Interviewer: How does a nanobody grip a site that mixes exposed backbone, nonpolar patches and charges of both signs? The target is a DUF5659 domain-containing protein from a marine sediment metagenome.

Target sequence: MYKTSDTALAAFLVTQGFPLDAIDYANPRYEFIFSDGNLDVDKIKEAATNYLIGEARVDPAVYNRVLRKLTKIVRVQGRWEQ

Starting nanobody: QVQLQESGGGLVMTGGSLRLSCAVSGRISDNYYIAWFRQAPGKEREFVSGMALSTGNTYSADSVKDRFTISRDKTKNTVYLQMNSLKPEDTAVYYCAARPIDDLMYYKSVGAYAYWGQGTQVTVSS

This is the structural model for those sequences.
Amino acid sequence: MYKTSDTALAAFLVTQGFPLDAIDYANPRYEFIFSDGNLDVDKIKEAATNYLIGEARVDPAVYNRVLRKLTKIVRVQGRWEQ
Amino acid sequence: QVQLQESGGGLVMTGGSLRLSCAVSGRISDNYYIAWFRQAPGKEREFVSGMALSTGNTYSADSVKDRFTISRDKTKNTVYLQMNSLKPEDTAVYYCAARPIDDLMYYKSVGAYAYWGQGTQVTVSS
């Protein structure tokens, strides 16, 4: 399991193809939850590190759309899972 | 428009292997997820394995993660599901599905996927 409250990082991980499993609104700040059930957690951590050290690469149009959608979802505390 | 066609299903003994193919035709960019779902008789369609085409990142359901591998041949525009150590519980119709990466839907949800193949039957006998 990998968790982050950083919406920009979460959008990057989604754009890299890591599936967002849930958004947890129970804490003082929401958390994006990436399940490690089928995911290689080491790959998620590597991607997050590359983002944080400025070595990430992304299609800027796709990233921007993902970021806008995640930001909107958390503002209305939208449902994620089905 | 994107069209998907599955092949490679069949009858196999317990412990055997099969390789499913999903041929993709039409315009598809690297900004798509491709996933395999399956539906056993009397059950709901369930997520099996998926791949982000841009990065090659893959994820599989816990029940198959040690036995099934999703892969891609970019030159043939084809996604594969290699199924090893097959069990009778794997008996199902297997579907290939596709969605844009920026359609922020739950990846295990059938409703998240815009394009579907017709399915291929896999039967695992004792």
């Amino acid at each position: 399991m990998y968790k982050t409250s950083d919406t920009a990082l979460a959008a990057f991980l989604v754009t890299q193809g890591f599936p967002l499993d849930a958004i947890d609104y129970a804490n003082p700040r929401y958390e994006f939850i990436f399940s490690d059930g089928n995911l290689d957690v080491d790959k998620i951590k590597e991607a997050a590190t590359n983002y944080l050290i400025g070595e990430a690469r992304v299609d800027p149009a796709v990233y921007n759309r993902v970021l806008r959608k995640l930001t909107k979802i958390v503002r209305v505390q939208g449902r994620w899972e089905q | 428009q994107v069209q998907l066609q599955e092949s490679g299903g069949g009858l196999v003994m317990t412990g055997g292997s099969l390789r499913l193919s999903c041929a993709v035709s039409g315009r598809i960019s690297d900004n798509y997820y491709i996933a395999w779902f399956r539906q056993a008789p009397g059950k709901e369609r369930e997520f099996v394995s998926g791949m982000a085409l841009s990065t090659g990142n893959t994820y599989s359901a816990d029940s198959v993660k040690d036995r099934f591998t999703i892969s891609r041949d970019k030159t043939k525009n084809t996604v594969y599901l290699q199924m090893n150590s097959l069990k009778p519980e794997d008996t199902a119709v297997y579907y290939c599905a596709a969605r844009p990466i920026d359609d922020l839907m739950y990846y295990k949800s059938v409703g998240a996927y815009a394009y579907w193949g017709q399915g291929t039957q896999v039967t695992v006998s004792s």

Designer: It has to bury surface while giving polar groups suitable partners. The site spans helices and loops, including the target's Thr15 to Pro19 and the basic Arg65 and Lys69. Numbering is sequential along each chain, with no antibody scheme. All structures and binding effects here are computed, not measured, and may be mistaken.

Interviewer: Take the binder swaps Ile101Val and Tyr107Gly in CDR3, where Ile101 touches the target's Thr15 and Tyr107 its Pro19.

Designer: This mutant is a poorer predicted binder than the start, which remains the incumbent. No reliable pose emerges, so blaming the lost ring is only a guess.

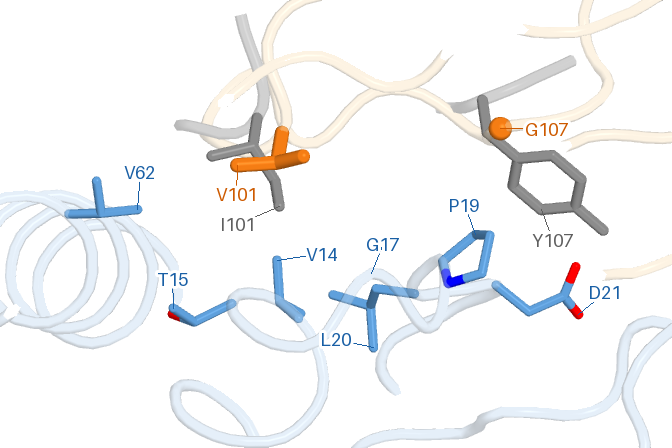
Ile101Val and Tyr107Gly near target Thr15 and Pro19, with old side chains gray, new ones orange and target residues blue. Dashes in these pictures mark polar contacts in a single prediction; the description keeps to bonds found in a majority of the models.

Interviewer: What about Asn31Tyr in CDR1 with Asn57Leu in CDR2? Asn31 touches target Val62, while Asn57 meets Phe18 and hydrogen-bonds to the Gln16 backbone.

Designer: The pair is predicted to be beneficial and is carried forward. Tyr31 spreads across the target's Thr15, Val58, Asp59 and Val62 and bonds to the Asp59 backbone. Leu57 loses its predecessor's hydrogen bond but stays against Phe18. Extra nonpolar burial probably helps, though either swap could supply it.

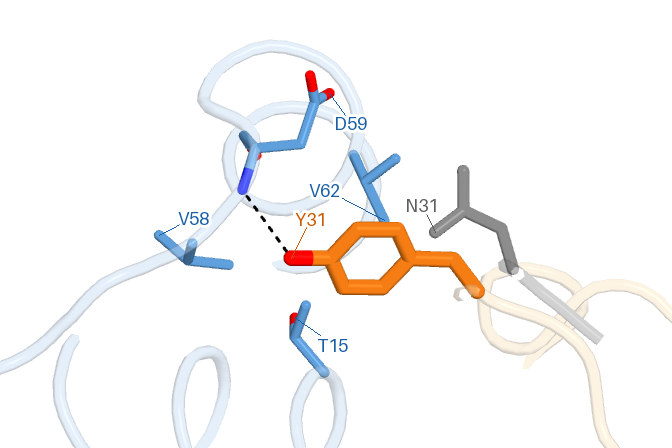
Asn31Tyr with target Thr15, Val58, Asp59 and Val62.

Interviewer: And Asp102Asn with Leu104Ser?

Designer: In CDR3, Asp102 forms a salt bridge with target Arg65 and a backbone hydrogen bond with Lys69, while Leu104 nestles against Val66, Lys69 and Trp80. The mutant is a poorer predicted binder and is dropped. Asn102 only grazes the helix, and Ser104 keeps just Trp80, adding a backbone bond there. Lost charge, lost bulk or both may be responsible.

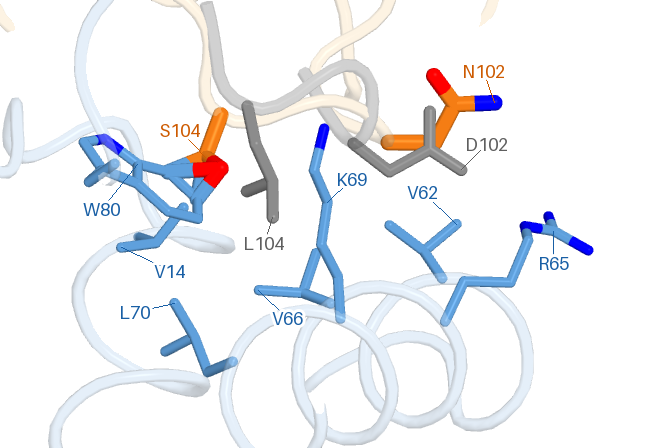
Asp102Asn and Leu104Ser near target Arg65, Val66, Lys69 and Trp80.

Interviewer: Tyr59 in CDR2 bonds to the target's Gly17 backbone and rests against Pro19 and Asn38. How does Tyr59Arg fare?

Designer: It is predicted to be strongly deleterious, so tyrosine stays. Arginine reaches Pro19 and Leu39, but the Gly17 bond disappears, as does the binder's Tyr33 hold on Gly17. A flexible, charged chain apparently cannot replace a rigid ring that positions a hydroxyl.

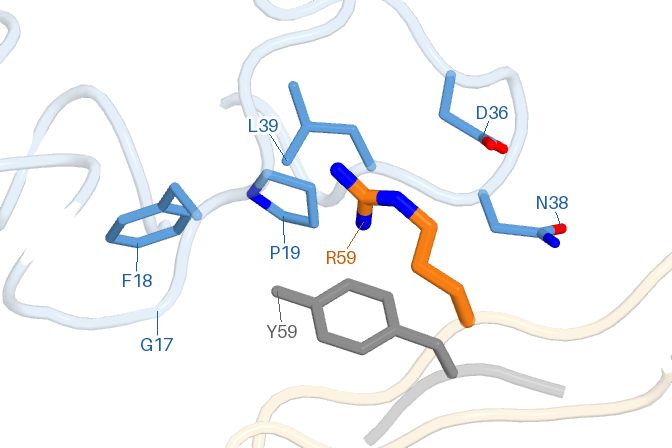
Tyr59Arg near target Gly17, Pro19, Asn38 and Leu39.

Interviewer: Suppose Asp102, the partner of target Arg65 and Lys69, undergoes Asp102Glu.

Designer: That is predicted to be neutral, and the incumbent stands. Glutamate preserves the salt bridge and backbone bond, suggesting that either acid can reach.

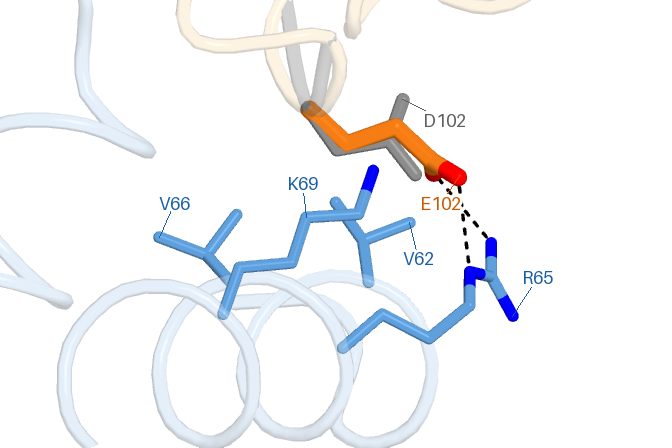
Asp102Glu with target Arg65 and Lys69.

Interviewer: What of Arg99Gln with Ile101Val? In CDR3, Arg99 has no consistent partner, and Ile101 leans on target Thr15.

Designer: This gives a better predicted binder, the new incumbent. Gln99 also lacks a partner, Val101 still meets Thr15, and the binder's Ala52 regains an earlier contact with Gly17. These contacts do little to explain the gain or assign it to either swap.

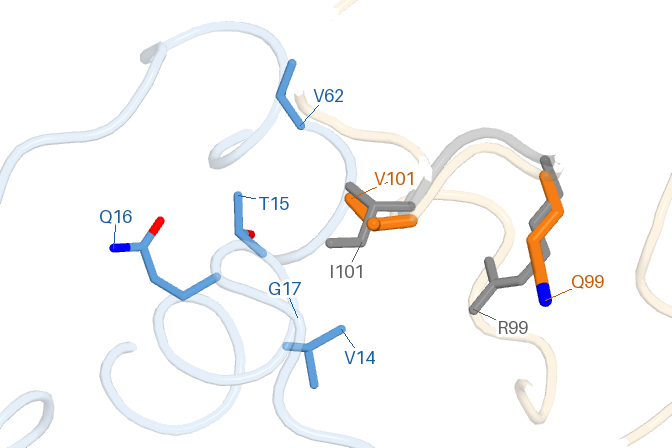
Arg99Gln and Ile101Val near target Val14, Thr15 and Gln16.

Interviewer: Gly56 in CDR2 makes no lasting target contact. What does Gly56Asp do?

Designer: The swap is predicted to be neutral and is not kept. Aspartate finds no partner either, which probably explains the indifference.

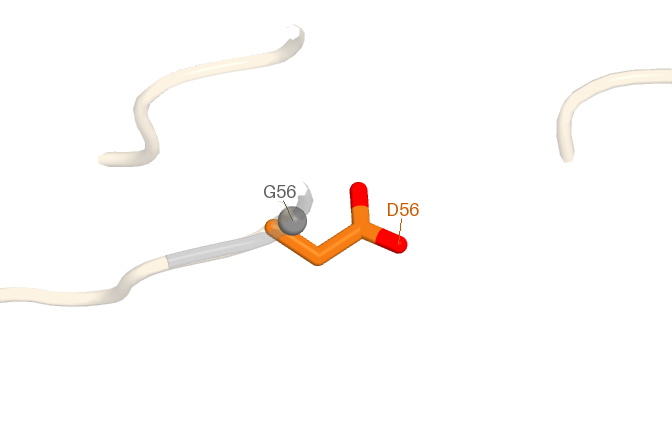
Gly56Asp, with no target residue close enough to draw.

Interviewer: Nearby, Ser54 just brushes the target's Thr15 and Gln16. What about Ser54Ile?

Designer: It is predicted to be beneficial and joins the incumbent. Isoleucine settles against Gln16, plausibly covering surface that serine is too small to bury.

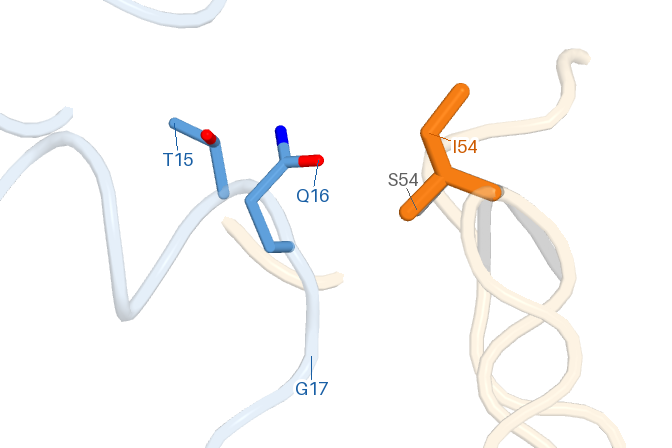
Ser54Ile with target Thr15, Gln16 and Gly17.

Interviewer: Consider Tyr31Gln with Ala52Ser. Tyr31 covers the target patch around Val58 and Val62, and Ala52 in CDR2 sits against Gly17.

Designer: The result is a much poorer predicted binder, and both swaps are discarded. Gln31 scarcely reaches Asp59 and Val62. Ser52 bonds to the Gly17 backbone, but the binder's Tyr33, Thr55 and Tyr59 lose their bonds to that stretch. The new bond seems small compensation for a lost ring and a disturbed network.

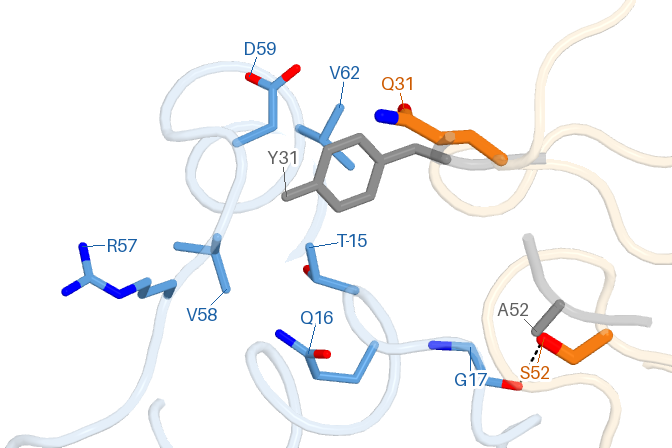
Tyr31Gln and Ala52Ser near target Gly17, Val58, Asp59 and Val62.

Interviewer: And Ala52Gly with Ile54Asn, where the old side chains touch target Gly17 and Gln16, respectively?

Designer: Together they are predicted to be strongly deleterious, leaving the incumbent unchanged. Asn54 hydrogen-bonds to Gln16, but Gly52 has little contact with Gly17, and the binder's Tyr33 loses its bond there. Removing nonpolar bulk may loosen the fit, though the swaps cannot be separated.

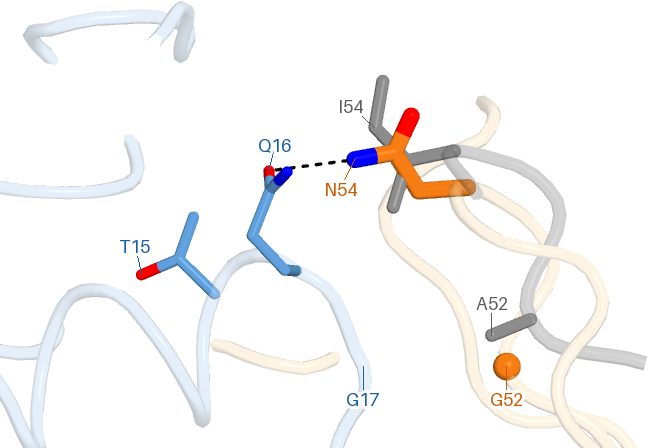
Ala52Gly and Ile54Asn with target Thr15, Gln16 and Gly17.

Interviewer: How about Asp102Glu with Tyr106Gly? Asp102 still pairs with target Arg65, and Tyr106 in CDR3 hydrogen-bonds to Asp36.

Designer: This mutant is a better predicted binder and becomes the incumbent. Glu102 bridges to both Arg65 and Lys69, Gly106 skims Pro19, and the binder's Lys108 gains a salt bridge with Asp36. Perhaps glycine lets the loop resettle. Since Asp102Glu alone is predicted to be neutral in an earlier background, the gain may depend on the combination.

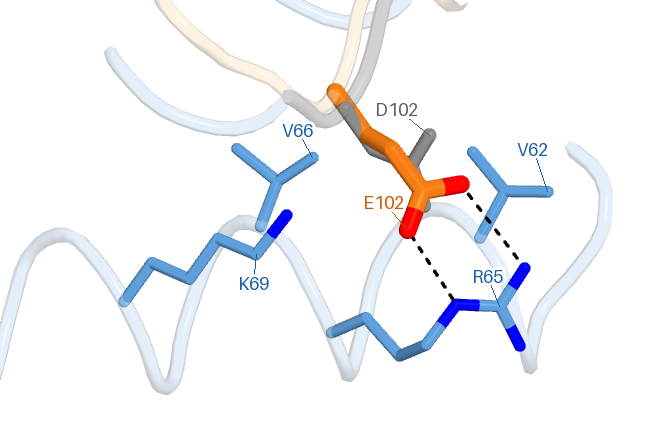
Asp102Glu with target Val62, Arg65, Val66 and Lys69.

Interviewer: What happens with Tyr33Ser and Gly106Thr? Tyr33 in CDR1 lies against target Gly17 and bonds to its backbone, while Gly106 skims Pro19.

Designer: The pair is predicted to be deleterious and is set aside. Thr106 touches target Gln82, but Ser33 has no stable contact. Serine's hydroxyl probably falls short of where tyrosine's reaches, although threonine may share the blame.

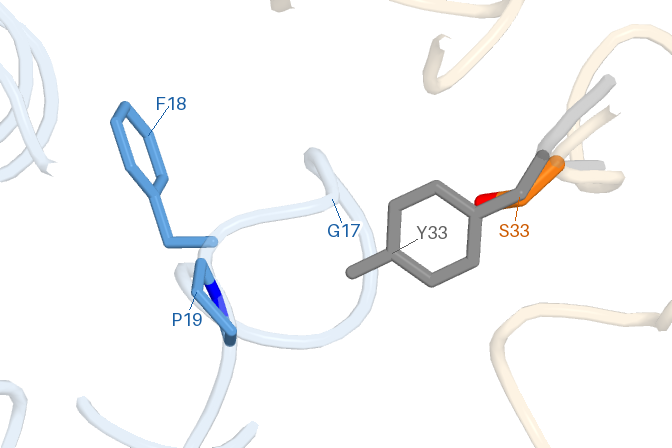
Tyr33Ser with target Gly17, Phe18 and Pro19.

Interviewer: And Tyr31Asn, restoring the starting residue where the ring meets target Thr15, Val58, Asp59 and Val62?

Designer: That makes a poorer predicted binder, so Tyr31 remains. Asparagine retains only Val62. This swap isolates the position, and suggests that tyrosine's broad coverage and backbone bond matter.

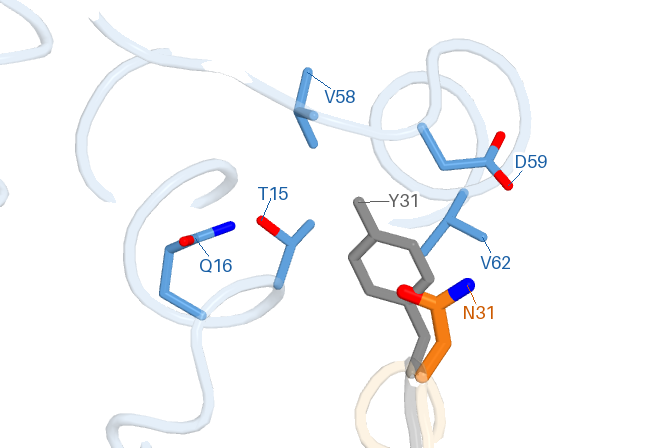
Tyr31Asn with target Thr15, Val58, Asp59 and Val62.

Interviewer: Take Asp103Tyr with Tyr107Trp.

Designer: In CDR3, Asp103 is at the fringe of target Lys69, while Tyr107 rests on Pro19 and Asp36 and hydrogen-bonds to Asp36 and Asn38. The combination is predicted to be deleterious and is not adopted. Tyr103 stays peripheral, Trp107 keeps the packing without the bonds, and Glu102 loses its bridge to Lys69. The missing hydroxyl is a plausible cause, but is not isolated.

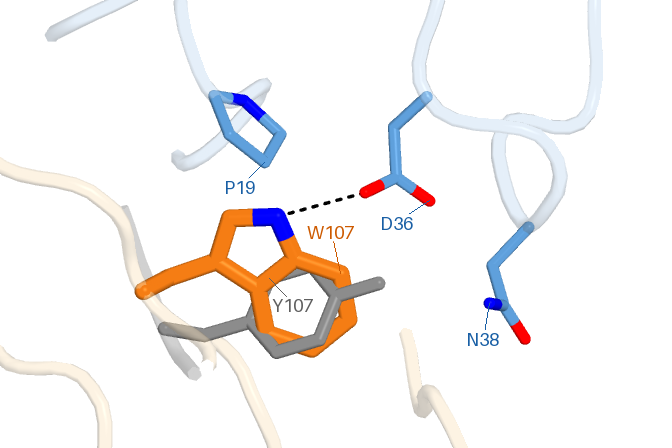
Tyr107Trp with target Pro19, Asp36 and Asn38.

Interviewer: What about Leu57Ser with Gly106Tyr? Leu57 lies against the target's Phe18 and Lys43, and Gly106 lightly touches Pro19.

Designer: A poorer predicted binder results, and the incumbent holds. Tyr106 bonds to Asp36 and meets Gln82, but Ser57 gives up Phe18, and the binder's Thr55 and Tyr59 lose their bonds to the target backbone. Leucine may brace CDR2, though tyrosine's return could also contribute.

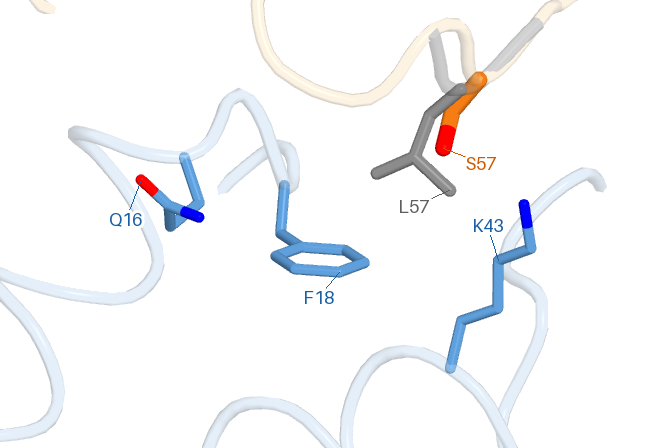
Leu57Ser with target Gln16, Phe18 and Lys43.

Interviewer: And Tyr31Glu with Gly106Ala, changing the ring beside target Asp59 and the glycine near Pro19?

Designer: This mutant is predicted to be strongly deleterious and is rejected. Glu31 keeps Val62 but brings negative charge close to Asp59. Ala106 touches Gln82, and the binder's Lys108 loses its bridge to Asp36. Repulsion on top of lost coverage is a likely reason, with alanine's share unknown.

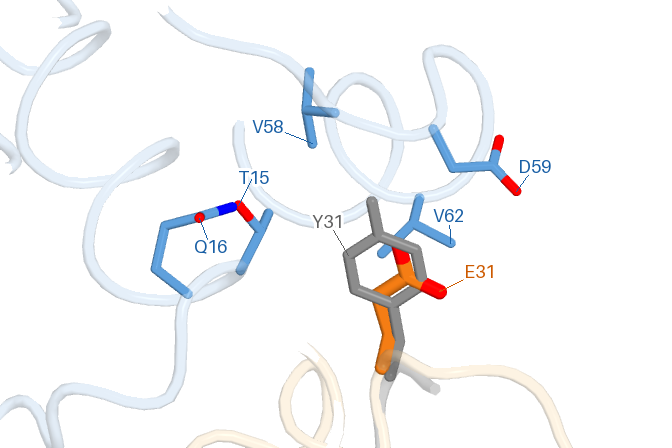
Tyr31Glu with target Thr15, Val58, Asp59 and Val62.

Interviewer: Which design comes out best overall?

Designer: The incumbent carrying Asn31Tyr, Ser54Ile, Asn57Leu, Arg99Gln, Ile101Val, Asp102Glu and Tyr106Gly. It is a far better predicted binder than the start, with a confidently modelled interface.

Final nanobody: QVQLQESGGGLVMTGGSLRLSCAVSGRISDYYYIAWFRQAPGKEREFVSGMALITGLTYSADSVKDRFTISRDKTKNTVYLQMNSLKPEDTAVYYCAAQPVEDLMGYKSVGAYAYWGQGTQVTVSS

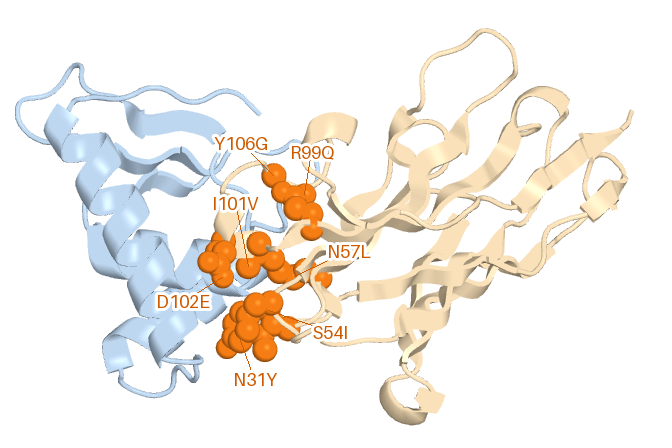
The final complex, with the target pale blue, the binder pale orange and side chains that differ from the start as orange spheres.

Interviewer: So what does this target want from a binder?

Designer: The predictions favor tyrosine at binder position 31, covering the patch around target Val62, and at 33 and 59, bonding to the Gly17 backbone. Around that stretch they favor nonpolar side chains: a small Ala52, Ile54 against Gln16 and Leu57 against Phe18. In CDR3 they favor an acid at 102 facing Arg65 and Lys69, leucine at 104 against the helices, and a flexible Gly106, with Tyr107 and Lys108 engaging Asp36. Single swaps support 31, 54 and 59 most directly, while the rest relies largely on paired swaps and modelled contacts.

They disfavor arginine at 59, an acid beside target Asp59, and trading well-fitted rings or nonpolar groups for smaller polar ones, even when a new hydrogen bond appears.